A binder for this site on dihydrodipicolinate reductase from Ruegeria faced a surface of mixed chemistry. Methionines and other nonpolar side chains lay beside aspartates, glutamates and an arginine. Covering nonpolar groups is generally favorable, but taking water away from a charge is costly unless a polar partner replaces it.

The target sequence was: MRRFALILAAVPTWAMADGFMPLFGDEIRAALAGRELVYEGGARQSFDASGGTVYVTDRPSQGRWSLRGDLFCSLWPPSDLWACYTVASDGERVRFVGQGGDITDGTYAQ

The starting antibody Fv was: VH: EVQLVQSGAEVKKPGESLKISCKGSGYTSTGNFIGWVRQMPGKGLEWMGIINPGLGVTRYSPSFQGQVTISADKSITTAYLQWSSLKASDTAMYYCARMGLGSRMKNAHWGQGTLVTVSS VL: DIVMTQTPLSSPVTLGQPASISCRSSQSLLYSNGKNLLYWLQQRPGQPPRLLIYEASNRLSGVPDRFSGSGAGTDFTLKISRVEAEDVGVYYCMQGLQMPLTFGGGTKVEIK

Predicted structure:
Amino acid sequence: MRRFALILAAVPTWAMADGFMPLFGDEIRAALAGRELVYEGGARQSFDASGGTVYVTDRPSQGRWSLRGDLFCSLWPPSDLWACYTVASDGERVRFVGQGGDITDGTYAQ
Amino acid sequence: EVQLVQSGAEVKKPGESLKISCKGSGYTSTGNFIGWVRQMPGKGLEWMGIINPGLGVTRYSPSFQGQVTISADKSITTAYLQWSSLKASDTAMYYCARMGLGSRMKNAHWGQGTLVTVSS
Amino acid sequence: DIVMTQTPLSSPVTLGQPASISCRSSQSLLYSNGKNLLYWLQQRPGQPPRLLIYEASNRLSGVPDRFSGSGAGTDFTLKISRVEAEDVGVYYCMQGLQMPLTFGGGTKVEIK
Repeated sequence: MRRFALILAAVPTWAMADGFMPLFGDEIRAALAGRELVYEGGARQSFDASGGTVYVTDRPSQGRWSLRGDLFCSLWPPSDLWACYTVASDGERVRFVGQGGDITDGTYAQ
Repeated sequence: EVQLVQSGAEVKKPGESLKISCKGSGYTSTGNFIGWVRQMPGKGLEWMGIINPGLGVTRYSPSFQGQVTISADKSITTAYLQWSSLKASDTAMYYCARMGLGSRMKNAHWGQGTLVTVSS
Repeated sequence: DIVMTQTPLSSPVTLGQPASISCRSSQSLLYSNGKNLLYWLQQRPGQPPRLLIYEASNRLSGVPDRFSGSGAGTDFTLKISRVEAEDVGVYYCMQGLQMPLTFGGGTKVEIK
């Protein structure tokens, strides 16, 4: 039981080894609000400070985002299920880690 | 060609404030962390904390949490280490270092150091 | 916190003879990608530290080949095959696996 408390207080090992620093709470908002990311393959995503988000491939998709504690969550109609992620950054890129351990990296747009 | 140039030596009295600087050149500020390391006279190295200047996100060693402030001004590629009220036990050499986390540590470069002397 | 323990504290060595420095960590430094996140620094008298060895065994560009690092998990070694006058100084191991980043206590290499 002591080990889980210590793990919760420490930066996750995978983030340190990959050069990403986990972000918590309002740090996530600071990293995303008003910003745009470019993903592998050229898709782009912008994050409005009011909770709107737009994901652009050939055409835009409109969604919502919010923070729940230390998680970034997004919702993409017609789905009504929020997907939540832990978030980390190396200063150039933002890493989203899904509940299944899936990793998506975005680079800040110029 | 990477350089970190620190501000000059300081002689202070207990209770005074101090802010020392670490100006970087020869690299982009994105993707780089600046760490601060203390070396007390005749002693080893102690990691104080690290800042990502692009995000302004800072992490402190537990031993230094609440004792100092680490900050940065990315527009001039400069990191800062700051005390609101110096103690004699703060007498030490202070190094800044361009650091990576984990596997990026191989890109580390160190500043020349700033000697801080605190005596009455 | 990961505790880093170095031995010896002092290593007086005759010029041209080998030196060996041990570093032990309180937990494994092996990361899931197969790399040991252990680093060796050199601090010459009056100078800032500089990185010599990264990820346990990789020499940084410009570091002489008389320096070699080895080890894995919790036990690591830095060797200097033939100590030269410019090798005088204090050597530190450091772990880069988790925060807070932590150093060994240092090993002073000196010419006897």

Residues were numbered sequentially along each chain, without an antibody numbering scheme. Every structure and every effect on binding was computed rather than measured.

In the starting model, VH covered the target's Met16 to Glu27 stretch and its Asp90 to Glu92 loop, while VL lay against the mostly helical segment from Thr13 to Ala17. Each trial was made from, and compared with, the best design so far, called the template.

Trial 1, VL L97I in CDR-L3, was predicted to leave the stability of the complex about unchanged. Leucine and isoleucine both rested against target Thr13, so this contact seemed indifferent to where the side chain branched.

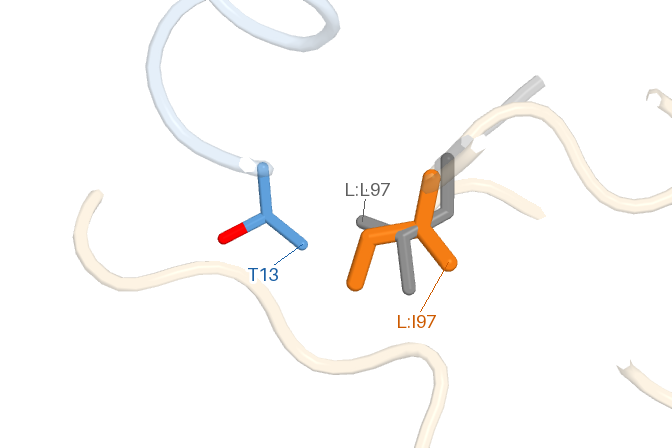
VL L97I beside target Thr13, with the old side chain in gray, the new one in orange and the target in blue. Dashes in these pictures mark polar contacts in a single prediction; a bond that most other predictions lack is treated as absent in the text.

Trial 2, VL L101M in the same loop, made no real predicted difference. Leucine had only grazed target Met16, and methionine found no lasting contact, so there was apparently little to lose.

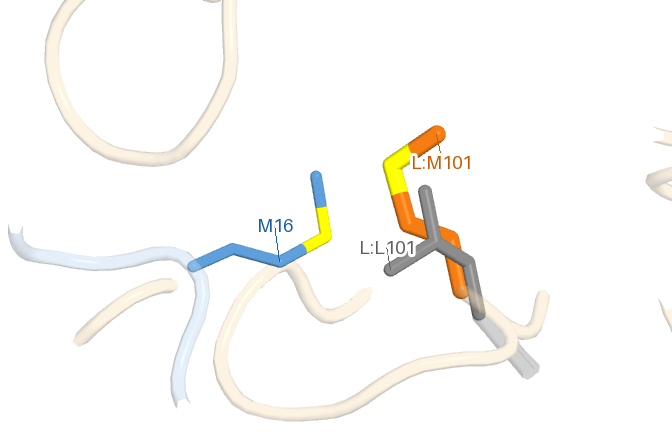
VL L101M near target Met16.

Trial 3, VL Y31E in CDR-L1, was predicted to be neutral. Tyrosine had lain against target Thr13, Trp14 and Ala17 and hydrogen-bonded to the Trp14 backbone, whereas glutamate kept only the Ala17 contact. The contacts did not explain why this loss cost so little.

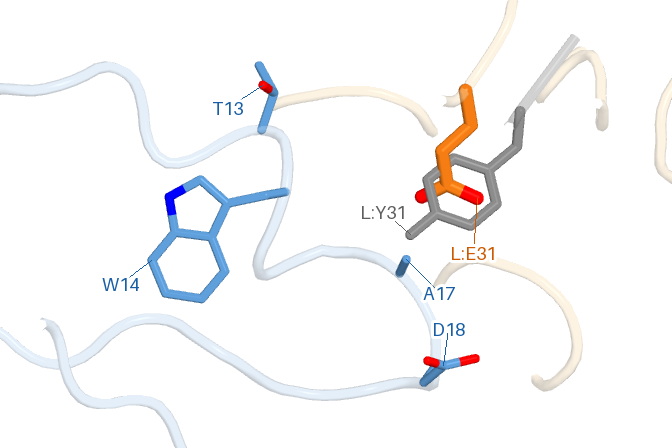
VL Y31E with target Thr13, Trp14, Ala17 and Asp18.

Trial 4 combined VH G102M/R104Y in CDR-H3 with VL Q98M in CDR-L3 and was predicted to destabilize the complex greatly. In the template, VH Gly102 made a backbone hydrogen bond with target Met16, VH Arg104 formed a salt bridge with target Asp90, and VL Gln98 brushed target Thr13 and Met16. The variant could not be placed reliably. Crowding at the glycine and loss of the charge pair were plausible causes, but neither was isolated.

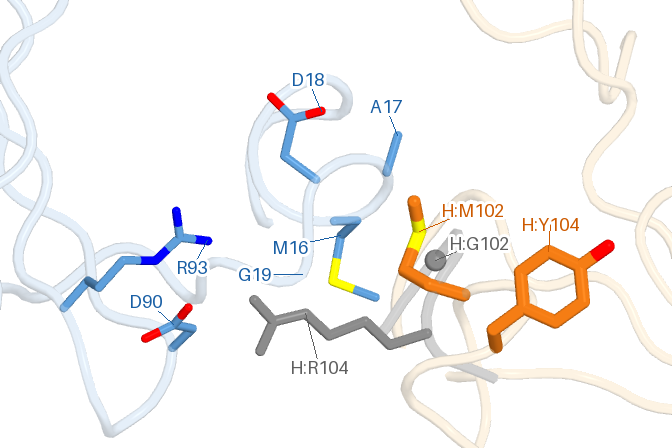
VH G102M/R104Y overlaid on the template's pose, near target Met16, Asp90 and Arg93.

Trial 5, VH V57Y/R59H/R104K across CDR-H2 and CDR-H3, was predicted to be strongly destabilizing. VH Val57 had contacted target Met21, Leu23 and Glu27. VH Arg59 had lain against target Met21 and Phe24, hydrogen-bonded to the Pro22 backbone and formed a salt bridge with Glu27. With no dependable model of the variant, the three mutations could not be judged separately.

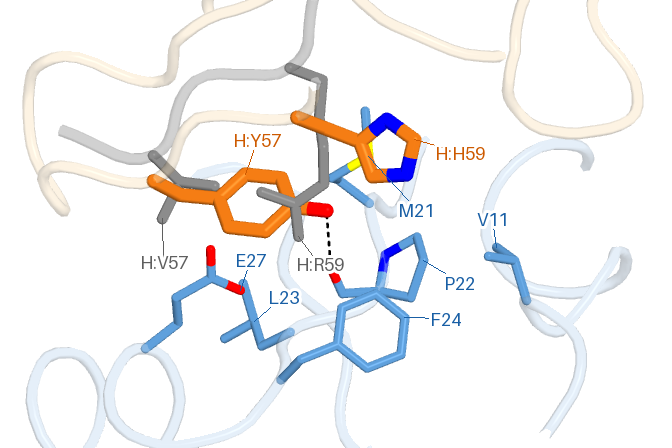
VH V57Y/R59H with target Met21, Pro22, Leu23, Phe24 and Glu27.

Trial 6, VH N52H in CDR-H2, left predicted stability essentially as it was. Asparagine had skimmed target Asp90 and Gly91. Histidine settled against Gly91, and VL Gln98 gained contact with target Thr13, without evident benefit.

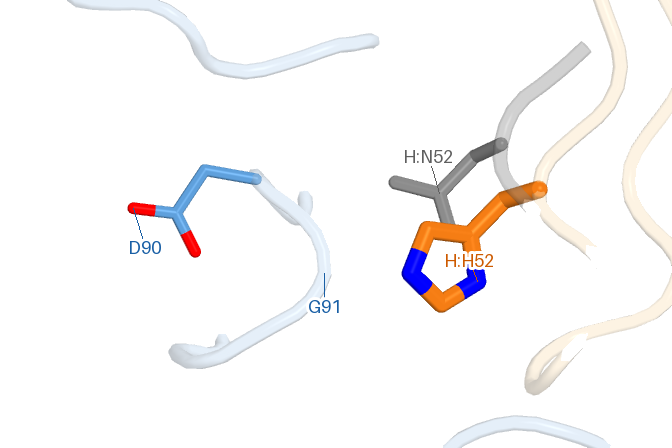
VH N52H beside target Asp90 and Gly91.

Trial 7, VH L101M/G102M with VL L97I, was predicted to destabilize the complex severely. VH Leu101 in CDR-H3 had nestled among target Met16, Gly19 and Met21, and the variant had no trustworthy position on the target. Since VL L97I alone was neutral, suspicion fell on the VH pair. G102M was shared with trial 4, suggesting little room for a long side chain there, although it was never tested alone.

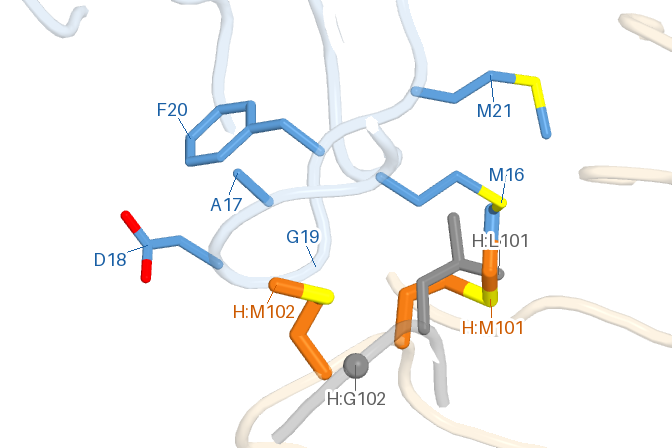
VH L101M/G102M along target residues Met16 to Met21.

Trial 8, VH R59S, produced a large predicted destabilization. Serine is uncharged and probably too short to replace arginine's contacts with target Met21, Pro22, Phe24 and Glu27, and the bound arrangement became uncertain. This single mutation pointed to VH Arg59 as an anchor whose loss could also have accounted for trial 5.

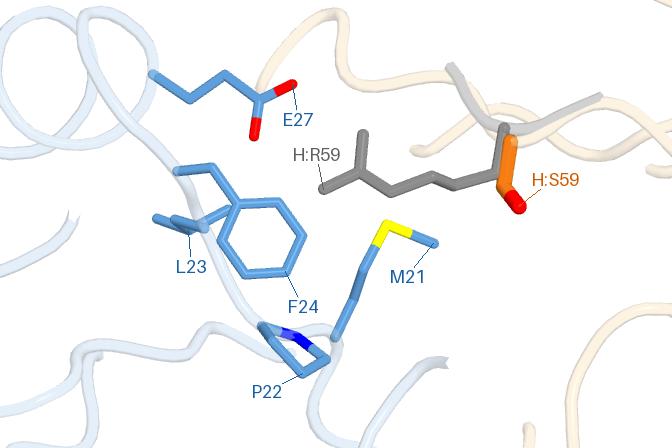
VH R59S overlaid on the template's pose, with target Met21, Pro22, Phe24 and Glu27.

Trial 9, VH G31K in CDR-H1, was predicted neither to stabilize nor to destabilize the complex appreciably. Glycine had scarcely reached the target's Asp90 to Glu92 loop, while lysine formed a salt bridge with Glu92. That attraction may only have repaid the cost of desolvating and ordering the lysine. The starting design remained the template.

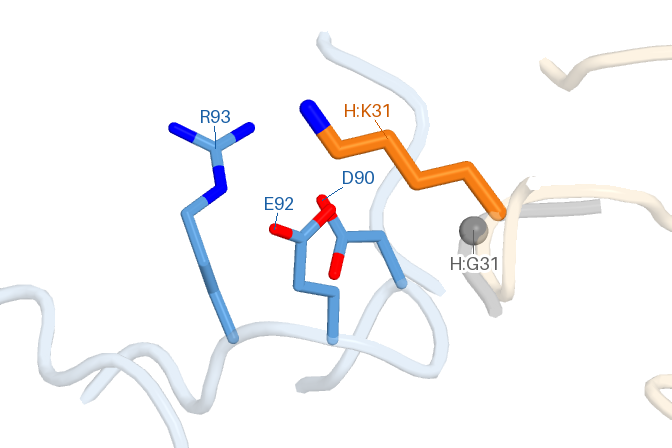
VH G31K with target Asp90, Glu92 and Arg93.

Trial 10, VH R104K, was predicted to stabilize the complex and became the template. Lysine kept the salt bridge to target Asp90 and, like arginine, sat near the positive target Arg93. Arginine's packing against Asp90 disappeared, as did the contact between VH Val57 and target Met21. A smaller charged group may have fitted better here, though the contacts offered no clear explanation. The same mutation had been part of trial 5, showing how a combination can conceal a useful change.

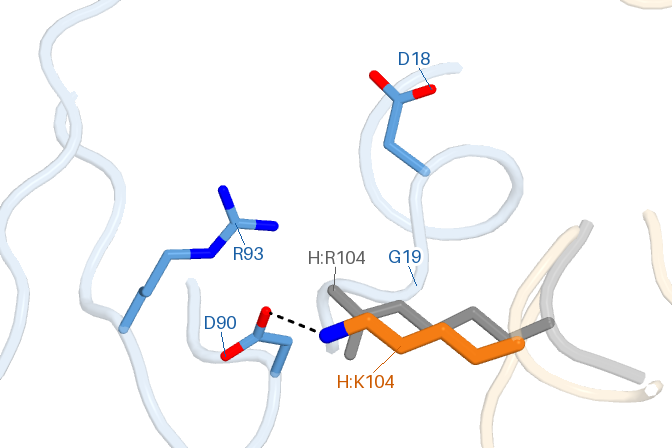
VH R104K with target Asp18, Gly19, Asp90 and Arg93.

Trial 11, VH S103V in CDR-H3, was predicted to stabilize the complex further and was carried forward. Valine retained serine's backbone hydrogen bond with target Ala17 and added packing against Asp18, which VL Tyr31 now reached too. Meanwhile, VH Gly102 lost its hydrogen bond to target Met16, and VL Tyr31 lost its hold on target Trp14. The closer fit around Asp18 apparently outweighed these losses.

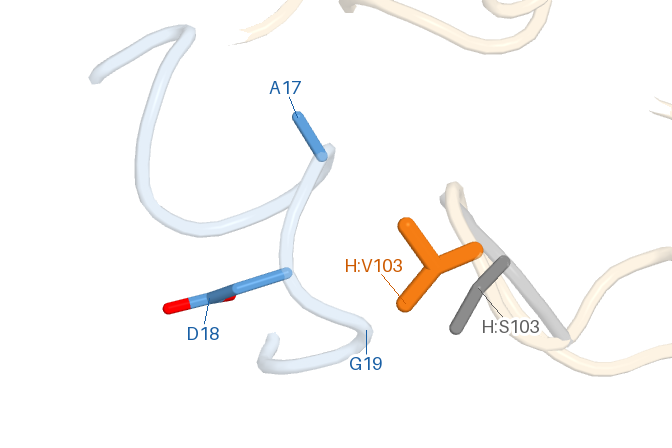
VH S103V beside target Ala17, Asp18 and Gly19.

Trial 12, VH R59V, was predicted to destabilize the complex sharply. Arginine's network with target Met21, Pro22, Phe24 and Glu27 gave way to a model too uncertain to read. A small nonpolar residue thus fared like the small polar serine, implying that the position needed arginine's reach, charge or both.

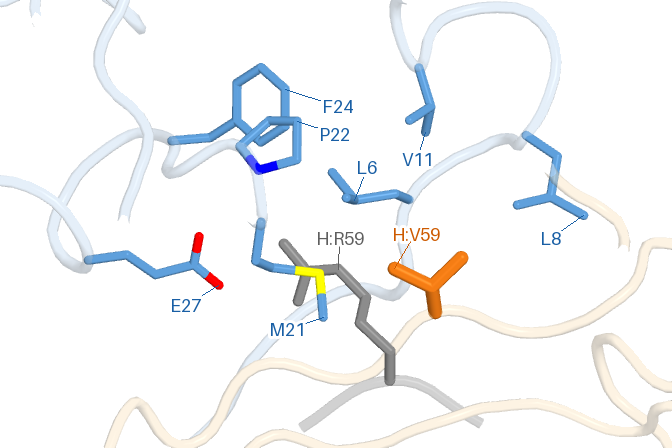
VH R59V with target Met21, Pro22, Phe24 and Glu27.

Trial 13, VH G31S/P53V with VL M99Y, was predicted to destabilize the complex and was set aside. VH Ser31 gained packing and a hydrogen bond at the backbone of target Gly91, while VH position 53 in CDR-H2 had no persistent contact before or after. In CDR-L3, VL Met99 had rested on target Met16, but tyrosine lay against Trp14 instead. Losing that methionine contact or the proline's restraint on its loop could have been responsible.

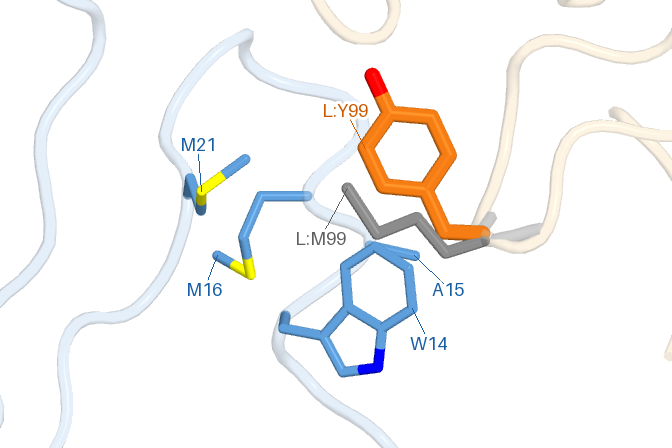
VL M99Y with target Trp14, Ala15, Met16 and Met21.

Trial 14, VH N32Y/N52L/G54S across CDR-H1 and CDR-H2, was predicted to stabilize the complex greatly and became the template. Where VH Asn52 had only brushed the target, leucine fitted against Ser89, Asp90 and Gly91. VH Tyr32 and Ser54 made just glancing contacts, with target Asp90 and Gly91 respectively. The interactions with target Met16 and Trp14 lost in trial 11 also returned. Leucine's broader packing was the most visible explanation, but the gain belonged to the three mutations together.

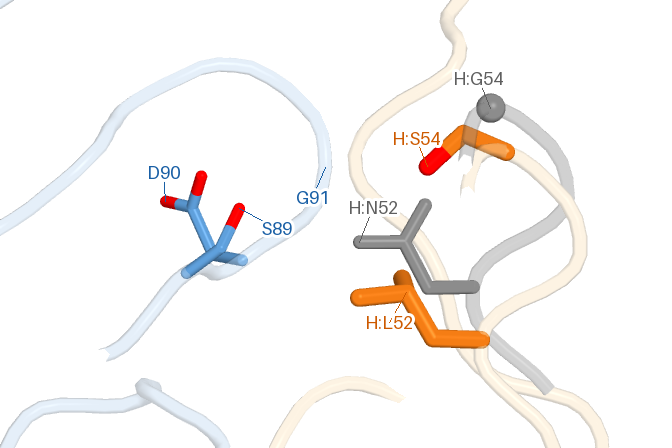
VH N52L/G54S beside target Ser89, Asp90 and Gly91.

Trial 15, VH G31S alone, had no appreciable predicted effect on stability and was not kept. In place of glycine's faint contacts, serine hydrogen-bonded to the side chain and backbone of target Asp90 and touched Glu92. As with lysine here, new polar contacts may merely have replaced those with water.

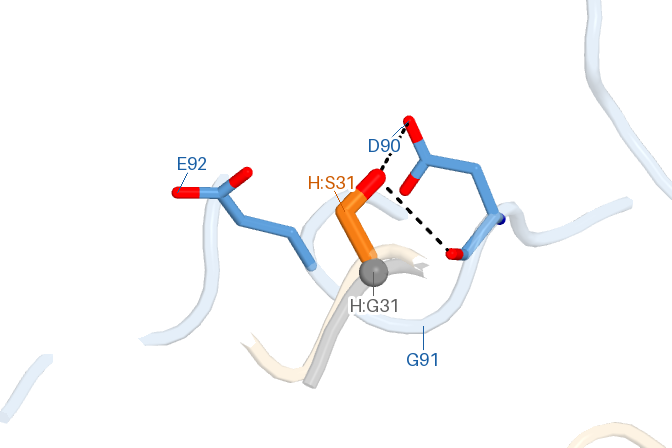
VH G31S with target Asp90, Gly91 and Glu92.

The best design was that of trial 14, carrying VH N32Y/N52L/G54S/S103V/R104K and an unchanged VL. Its interface was modelled with confidence, and its complex was predicted to be far more stable than the starting one.

Its sequence was: VH: EVQLVQSGAEVKKPGESLKISCKGSGYTSTGYFIGWVRQMPGKGLEWMGIILPSLGVTRYSPSFQGQVTISADKSITTAYLQWSSLKASDTAMYYCARMGLGVKMKNAHWGQGTLVTVSS VL: DIVMTQTPLSSPVTLGQPASISCRSSQSLLYSNGKNLLYWLQQRPGQPPRLLIYEASNRLSGVPDRFSGSGAGTDFTLKISRVEAEDVGVYYCMQGLQMPLTFGGGTKVEIK

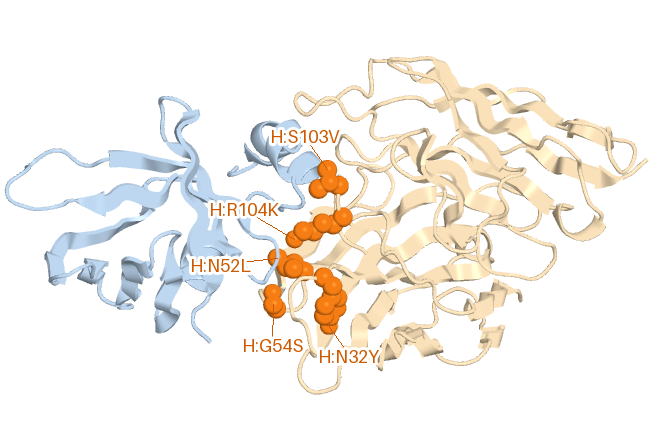
The whole final complex, with the target in pale blue, the binder in pale orange and side chains that differ from the start as orange spheres.

The predictions favored a binder with positive partners for two target carboxylates: arginine at VH 59 for Glu27, and lysine rather than arginine at VH 104 for Asp90. They also favored valine at VH 103 against target Asp18 and, as a set with VH Tyr32 and Ser54, leucine at VH 52 against target Ser89 to Gly91. Nonpolar VH Phe33, Val57 and Leu101 and VL Met99 covered the target's Met16 and Met21 between them, although their individual contributions were untested.

The clearest thing to avoid was a short side chain at VH 59. Bulk at VH Gly102 and tyrosine at VL 99 were also suspect, but only on the evidence of combined mutations. VL positions 31, 97 and 101 tolerated the replacements tried, and an extra salt bridge or hydrogen bonds at VH 31 brought no predicted gain.